Nanobody designs against an Acinetobacter CdiI immunity protein

Target, a CdiI immunity protein domain-containing protein: MNNDQVPTISEWGEIDKFDYDLQYAFDKYIDKSIDDMVEMLRSSLMERAFELQYMPDKVFNYYILGLKNILK

Starting nanobody, numbered sequentially like the target: DVQLVESGGGLVQPGGSLRLSCAASGDISGILAVGWYRQAPGKQRELVATIFPDGGTDYADSVKGRFTISRDNAKNTVYLQMNSLRPEDTAVYYCNALVFIGGNSLKFYWGQGTLVTVSS

Predicted structure:
């Protein structure tokens, strides 16, 4: 299940204090599984697409591939 | 690239109905969501309805109960059934797709829009 592979703090990496976009994504998504986020993403995906793009590659892939799998 | 073509707009009396169509073509395998937006003259564009590949839907409060978004997978077409139309629904309606294009990238594709006028 995608829930078992929730991105770790290590996978988020070092967050530069001046990278406000990454910090914002981290604060919102840290410790949240794709299952935790799917309803929020479904209701607001068009508005939140840029949040996903701020993420480090591994974290982005976790949420986007999980979302595609849940949505089919 | 994804191409989106809207159709079905027109002039209708208050209380009437219209069905808009959005035909998608091109590399559609990455589509994460298809939405309808509308923009009235002098106003900001607003999201009206969204449909997901699994058939899930979401609506703005202003259209709940009156508008229905649906999909015909065989035709790669998304529909917006608009019932009980009001003058305030007058706008250009745009189809939009959010697509995962690979390489850690998401992209929006827009249609050219179709005009809906609700007037007595």
């Amino acid at each position: 299940m995608n829930n078992d592979q929730v991105p770790t703090i290590s996978e988020w990496g070092e967050i530069d204090k001046f990278d406000y976009d990454l910090q914002y994504a981290f604060d919102k998504y840290i410790d949240k599984s794709i299952d935790d986020m799917v309803e929020m993403l479904r209701s607001s995906l068009m508005e939140r697409a840029f949040e996903l793009q701020y993420m480090p590659d591994k974290v982005f892939n976790y949420y986007i591939l999980g979302l595609k799998n849940i949505l089919k | 690239d994804v191409q989106l073509v809207e159709s079905g707009g027109g002039l209708v009396q208050p209380g009437g109905s219209l069905r808009l169509s959005c035909a998608a073509s091109g590399d559609i395998s990455g589509i994460l969501a298809v939405g309808w937006y509308r923009q009235a003259p002098g106003k900001q564009r607003e999201l009206v309805a969204t449909i997901f590949p699994d058939g899930g839907t979401d609506y703005a409060d202003s259209v709940k109960g009156r508008f229905t978004i649906s999909r015909d997978n065989a035709k790669n077409t998304v529909y917006l059934q608009m019932n009980s139309l009001r003058p305030e629904d007058t706008a250009v309606y745009y189809c939009n797709a959010l697509v995962f294009i690979g390489g850690n990238s998401l992209k929006f594709y827009w249609g050219q829009g179709t005009l809906v006028t609700v007037s007595s």

All structures and binding effects here are computed, not measured.

Problem 1. In the starting nanobody, our first parent, CDR2 residue Gly56 grazes target Arg42, while Asp58 grazes Arg42 and Ser43. How does G56N/D58A alter the predicted interaction? Solution. It is diminished, and the parent stays. No reliable complex emerges. Losing glycine's backbone freedom may strain the loop, but such faint contacts explain little.

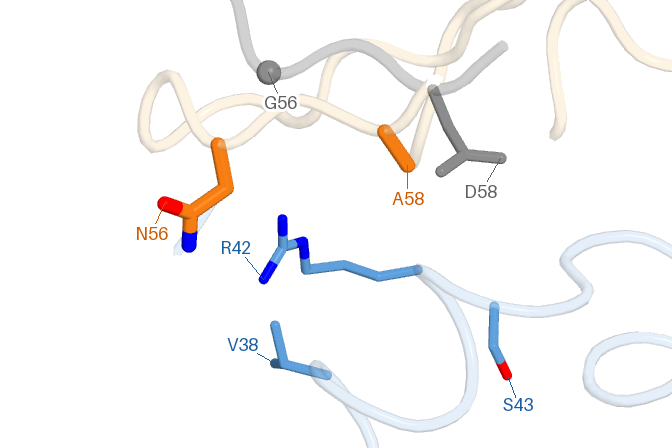
G56N/D58A beside target Val38, Arg42 and Ser43, with old side chains gray, new ones orange and target residues blue. Only one of the repeated predictions is pictured each time, with dashes for its possible hydrogen bonds; the discussion ignores those that don't recur across predictions.

Problem 2. CDR2's Phe52 rests on target Arg42, Leu45 and Leu71, and CDR3's Leu106 on Ala49, Leu52, Gln53, Phe60 and Ile64. What is the expected effect of F52I/L106F? Solution. Binding is expected to stay about the same, so the parent is kept. Ile52 only brushes Leu45, while Phe106 trades Leu52 for Leu67. Both positions remain hydrophobic, and gains elsewhere, including a hydrogen bond from binder Tyr37 to target Glu47, may offset the lost packing.

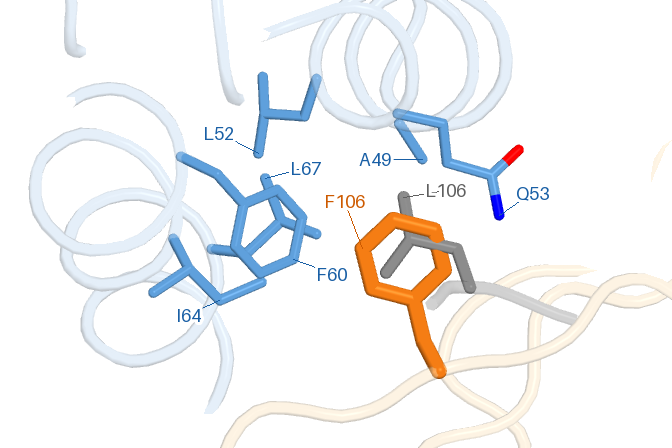
L106F among target Ala49, Leu52, Gln53, Phe60, Ile64 and Leu67.

Problem 3. Phe108 in CDR3 lies against target Met46 and Ala49. Does F108H make the modelled binder stickier? Solution. Yes, it is predicted to be stickier and becomes the parent. His108 gives up Ala49 but still packs on Met46 and now hydrogen-bonds to its backbone. A ring that can both pack and form a polar bond probably suits this stretch of helix better than a purely nonpolar one.

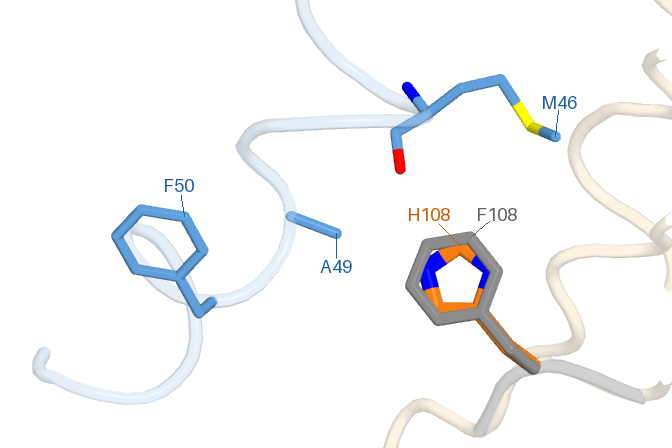
F108H near target Met46, Ala49 and Phe50.

Problem 4. CDR2's Thr50 contacts target Met46, and CDR3's Leu98 covers Leu45 and Ala49. Is T50V/L98P predicted to stick better? Solution. No, predicted binding is far worse, and both mutations are dropped. The model finds no convincing placement. Proline shortens a hydrophobic contact and may distort the base of CDR3, though Thr50's lost hydroxyl could also matter.

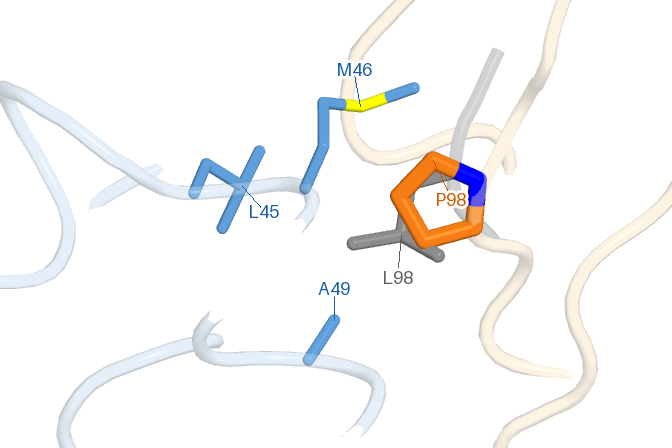
L98P beside target Leu45, Met46 and Ala49.

Problem 5. Asp54 in CDR2 forms a salt bridge with target Arg42 and meets Leu71 through packing and a backbone-to-backbone hydrogen bond. Leu98 sits on Leu45 and Ala49. State how D54M/L98F alters the interaction. Solution. The computed interaction is greatly diminished, so the parent stands. The binding pose is uncertain. Methionine cannot pair with arginine's charge, and phenylalanine may crowd the helix.

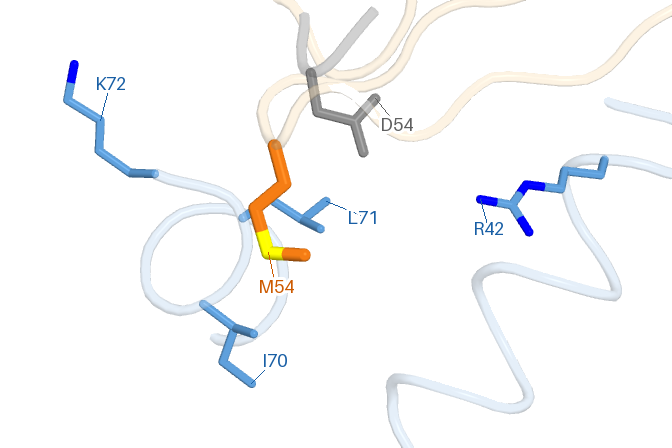
D54M near target Arg42, Ile70, Leu71 and Lys72.

Problem 6. Binder Asp58 now packs on target Ser43. CDR3's Asn104 hydrogen-bonds to Asp57 and leans on it and Phe60. What should D58N/N104S do to binding? Solution. It is expected to enhance binding, and both mutations are carried forward. Ser104 keeps the Asp57 bond and Phe60 contact, while Asn58 merely skims Arg42 and Ser43. Framework Tyr37 gains a hydrogen bond to the Met46 backbone, so the benefit may come from a better overall seating. Neither mutation can be credited alone.

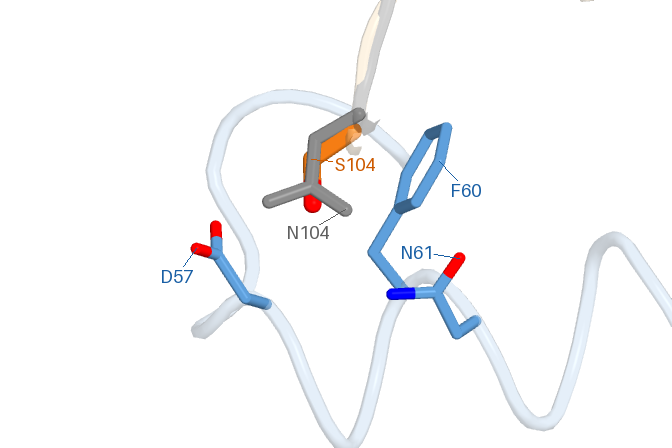
N104S with target Asp57, Phe60 and Asn61.

Problem 7. CDR1's Leu32 packs on target Lys68, and CDR3's Gly103 lightly touches Phe60 and Asn61. Is the binder predicted to be stickier with L32S/G103S? Solution. No, it is predicted to be much less sticky and is set aside. No dependable pose results. Serine removes nonpolar surface at 32 and may restrict the loop at 103; either could be responsible.

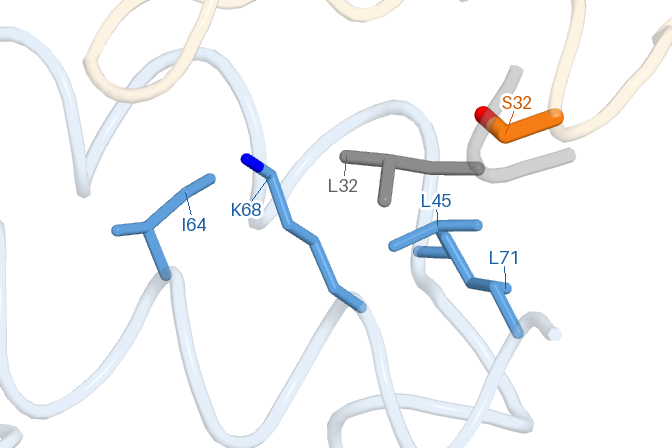
L32S near target Leu45, Ile64, Lys68 and Leu71.

Problem 8. Binder Asp54 holds target Arg42 and Leu71, while Ser104 bonds to Asp57 and touches Phe60. Does D54K/S104Y improve predicted binding? Solution. No, it makes predicted binding far worse, leaving the parent in place. The complex cannot be modelled with confidence. Lysine puts a positive charge where aspartate paired with Arg42, probably turning attraction into repulsion, and tyrosine may fit poorly beside Asp57.

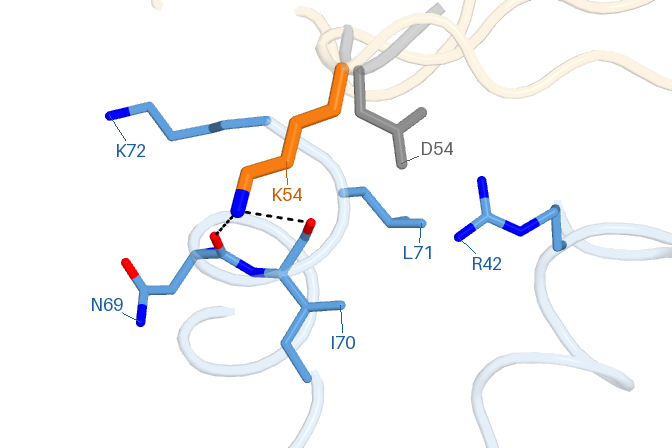
D54K with target Arg42, Asn69, Ile70, Leu71 and Lys72.

Problem 9. CDR3's Phe100 packs on target Phe60 and Ile64, and Ser104 contacts Asp57 and Phe60. How does F100L/S104R change the modelled interaction? Solution. The modelled interaction is enhanced, and this design becomes the parent. Leu100 keeps Phe60 and exchanges Ile64 for Lys68. Arg104 forms a salt bridge with Asp57, hydrogen-bonds to the backbones of Gln53 and Met55, bonds to Gln53 through its own backbone, and still packs on Phe60. A long, positive side chain seems well matched to this acidic, polar site, although Leu100 may contribute.

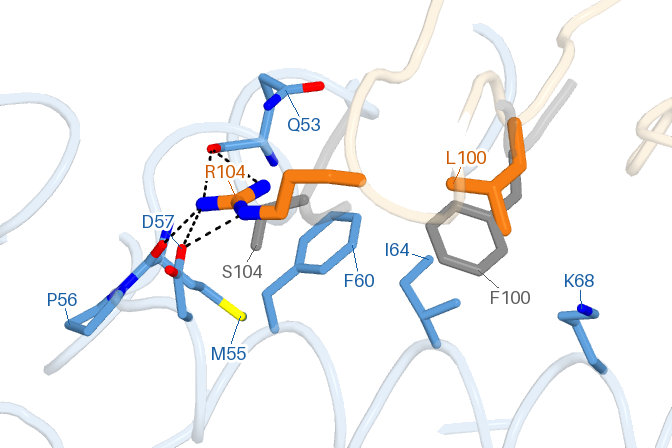
F100L/S104R with target Gln53, Met55, Pro56, Asp57, Phe60, Ile64 and Lys68.

Problem 10. Binder Asp54 still engages target Arg42 and Leu71, and Leu100 touches Phe60 and Lys68. What effect is expected from D54M/L100F? Solution. Binding is expected to fall sharply, so neither mutation is kept. Met54 packs on Leu71 but loses the salt bridge and backbone bond. Phe100 returns to Phe60 and Ile64. Since earlier parents accommodated Phe100, losing Asp54 is the likelier cause.

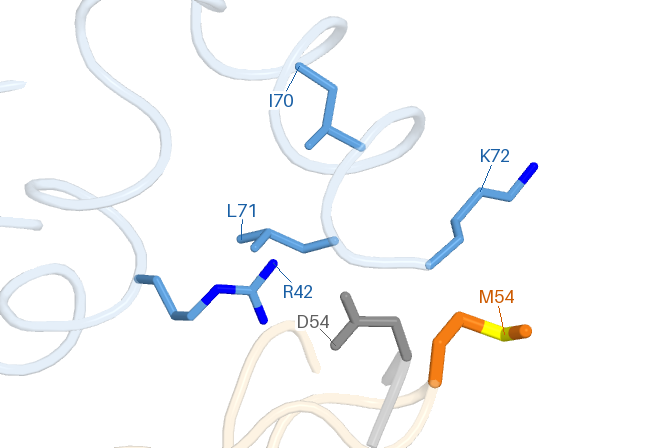
D54M beside target Arg42, Ile70, Leu71 and Lys72.

Problem 11. Binder Leu100 lies on target Phe60 and Lys68, while Arg104 links Gln53, Met55, Asp57 and Phe60. Does L100I/R104Y make the modelled binder stickier? Solution. No, it is computed to be far less sticky, and the parent remains. Ile100 packs on Phe60 and Ile64, but Tyr104 retains only its own backbone's bond to Gln53. Losing arginine's charge pairing and side-chain hydrogen bonds probably accounts for much of the drop.

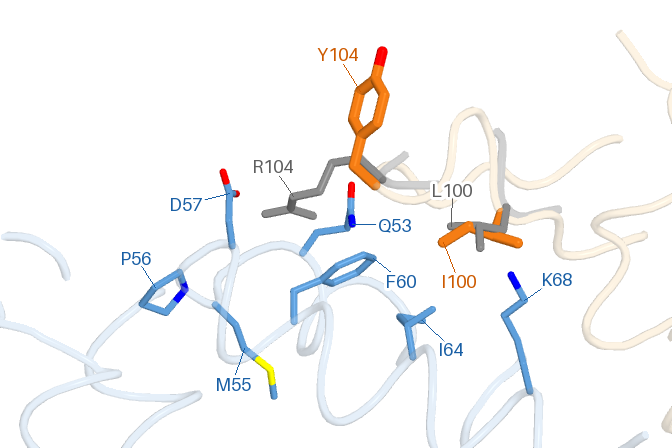
L100I/R104Y with target Gln53, Met55, Pro56, Asp57, Phe60, Ile64 and Lys68.

Problem 12. CDR3's Ser105 grazes target Gln53. Leu106 nestles among Ala49, Leu52, Gln53, Phe60 and Ile64, its backbone bonded to Gln53. Should S105D/L106Y stick better? Solution. No, predicted binding is much worse, and the design is discarded. It has no trustworthy pose. Phenylalanine was tolerated at 106 in design 2, so tyrosine's hydroxyl in a nonpolar pocket, or the new charge at 105, is more suspect than ring size.

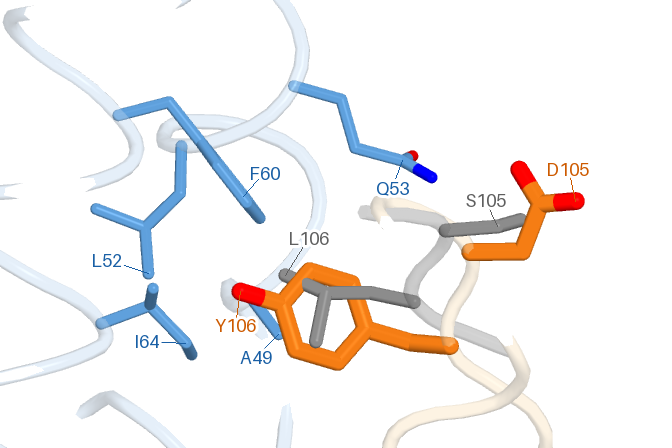
S105D/L106Y near target Ala49, Leu52, Gln53, Phe60 and Ile64.

Problem 13. Binder Gly56 just reaches target Arg42, and Leu106 occupies the pocket between Ala49 and Phe60. State how G56Y/L106Q alters the interaction. Solution. The predicted interaction is strongly diminished, and the parent is retained. Tyr56 packs on Arg42. Gln106 hydrogen-bonds to the Ala49 backbone but loses Leu52, Phe60, Ile64 and the backbone bond to Gln53. The new bond probably cannot repay the lost hydrophobic burial, though replacing Gly56 may also cost something.

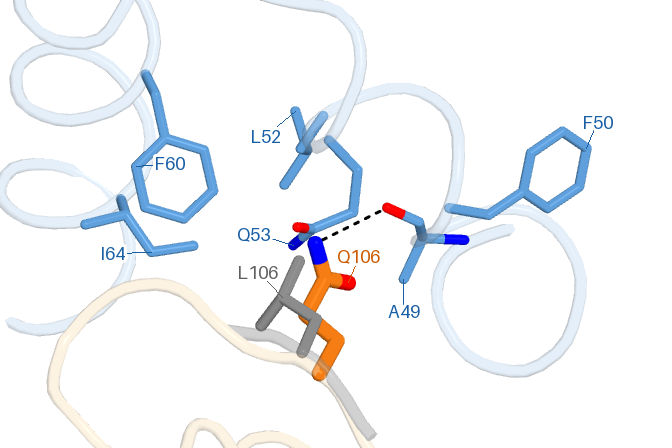
L106Q among target Ala49, Phe50, Leu52, Gln53, Phe60 and Ile64.

Problem 14. CDR3's Ile101 has no consistent target contact, while Arg104 pairs with target Asp57 and touches Gln53, Met55 and Phe60. What is the expected effect of I101L/R104E? Solution. It is expected to diminish binding, so the parent stays. Leu101 likewise makes no lasting contact, and Glu104 only brushes Gln53 and Phe60. A negative side chain facing Asp57 is the likely trouble.

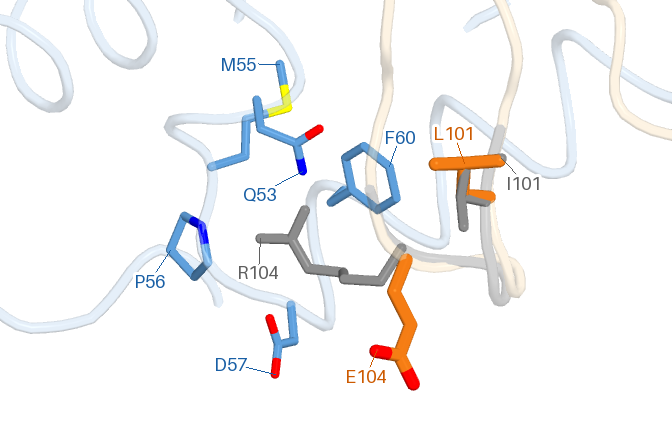
I101L/R104E near target Gln53, Met55, Pro56, Asp57 and Phe60.

Problem 15. Binder Arg104 spans target Gln53, Met55, Asp57 and Phe60, and His108 packs on Met46 and bonds to its backbone. Is R104H/H108I predicted to be stickier? Solution. No, it is predicted to be far less sticky and is not adopted. His104 still hydrogen-bonds to Asp57 but lacks the salt bridge and the bonds to the target backbone. Ile108 packs on Met46 without bonding, and binder Tyr37 loses its bond there too. Polar losses at both sites plausibly add up.

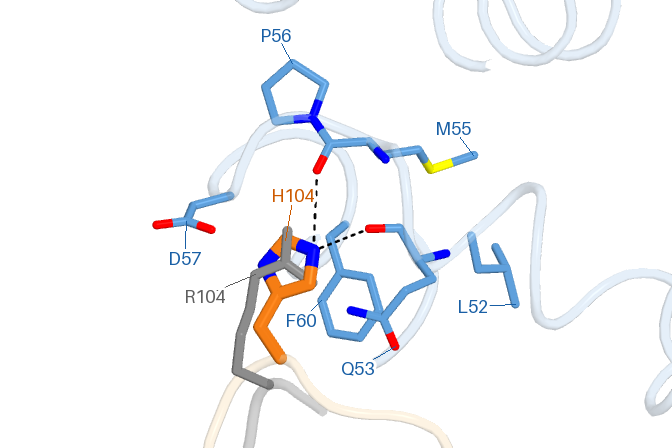
R104H with target Leu52, Gln53, Met55, Pro56, Asp57 and Phe60.

Problem 16. Binder Phe52 rests on target Arg42 and Leu71, and Leu100 on Phe60 and Lys68. Does F52D/L100D improve modelled binding? Solution. No, modelled binding is far worse, and the parent is unchanged. No credible complex forms. Despite the nearby positive residues, aspartates probably pay heavily for shedding water against Leu71 and Phe60.

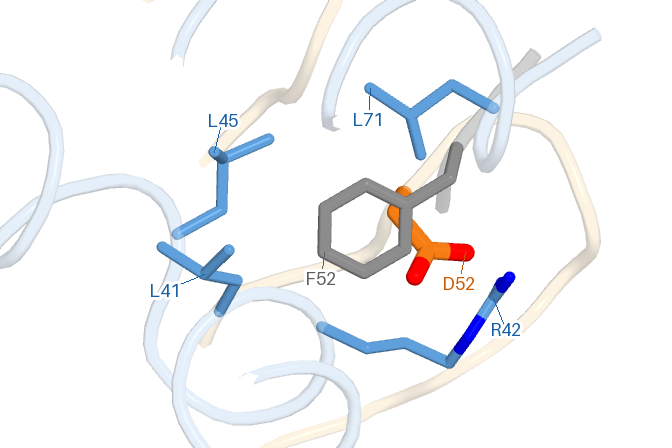
F52D near target Leu41, Arg42, Leu45 and Leu71.

The best design overall is design 9, carrying D58N/F100L/S104R relative to the intermediate positions described above, or D58N/F100L/N104R/F108H in full relative to the start. It is predicted to bind far better than the starting nanobody, with a confidently modelled interface.

Final nanobody: DVQLVESGGGLVQPGGSLRLSCAASGDISGILAVGWYRQAPGKQRELVATIFPDGGTNYADSVKGRFTISRDNAKNTVYLQMNSLRPEDTAVYYCNALVLIGGRSLKHYWGQGTLVTVSS

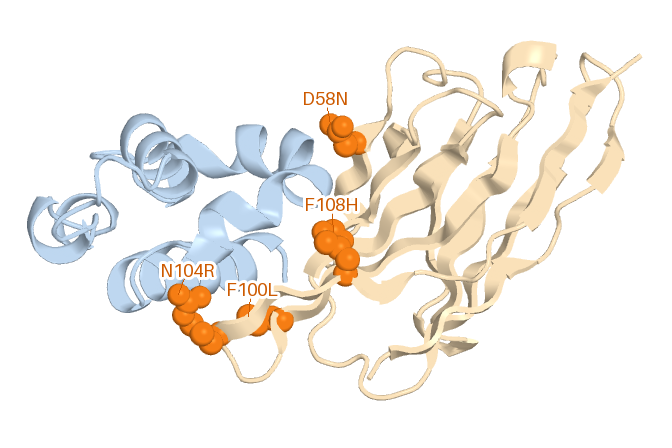
The whole final complex, with the target pale blue, the binder pale orange and side chains that differ from the start as orange spheres.

The predictions favor a hydrophobic center held by specific polar contacts, although most positions were changed only in pairs. Binder Leu106 fills the pocket of target Ala49, Leu52, Phe60 and Ile64, Leu98 covers Leu45 and Ala49, and nonpolar residues at 52 and 100 meet Leu71 and Phe60. On either side, the predictions favor complementary charges: Asp54 for target Arg42 and Arg104 for target Asp57. At target Met46, they favor His108, which both packs and bonds to the backbone, supported by framework Tyr37. They argue against polar or charged side chains at 52, 100 and 106, removing or reversing the charges at 54 and 104 once paired, and proline or phenylalanine at 98. More tentatively, they favor keeping the glycines at 56 and 103.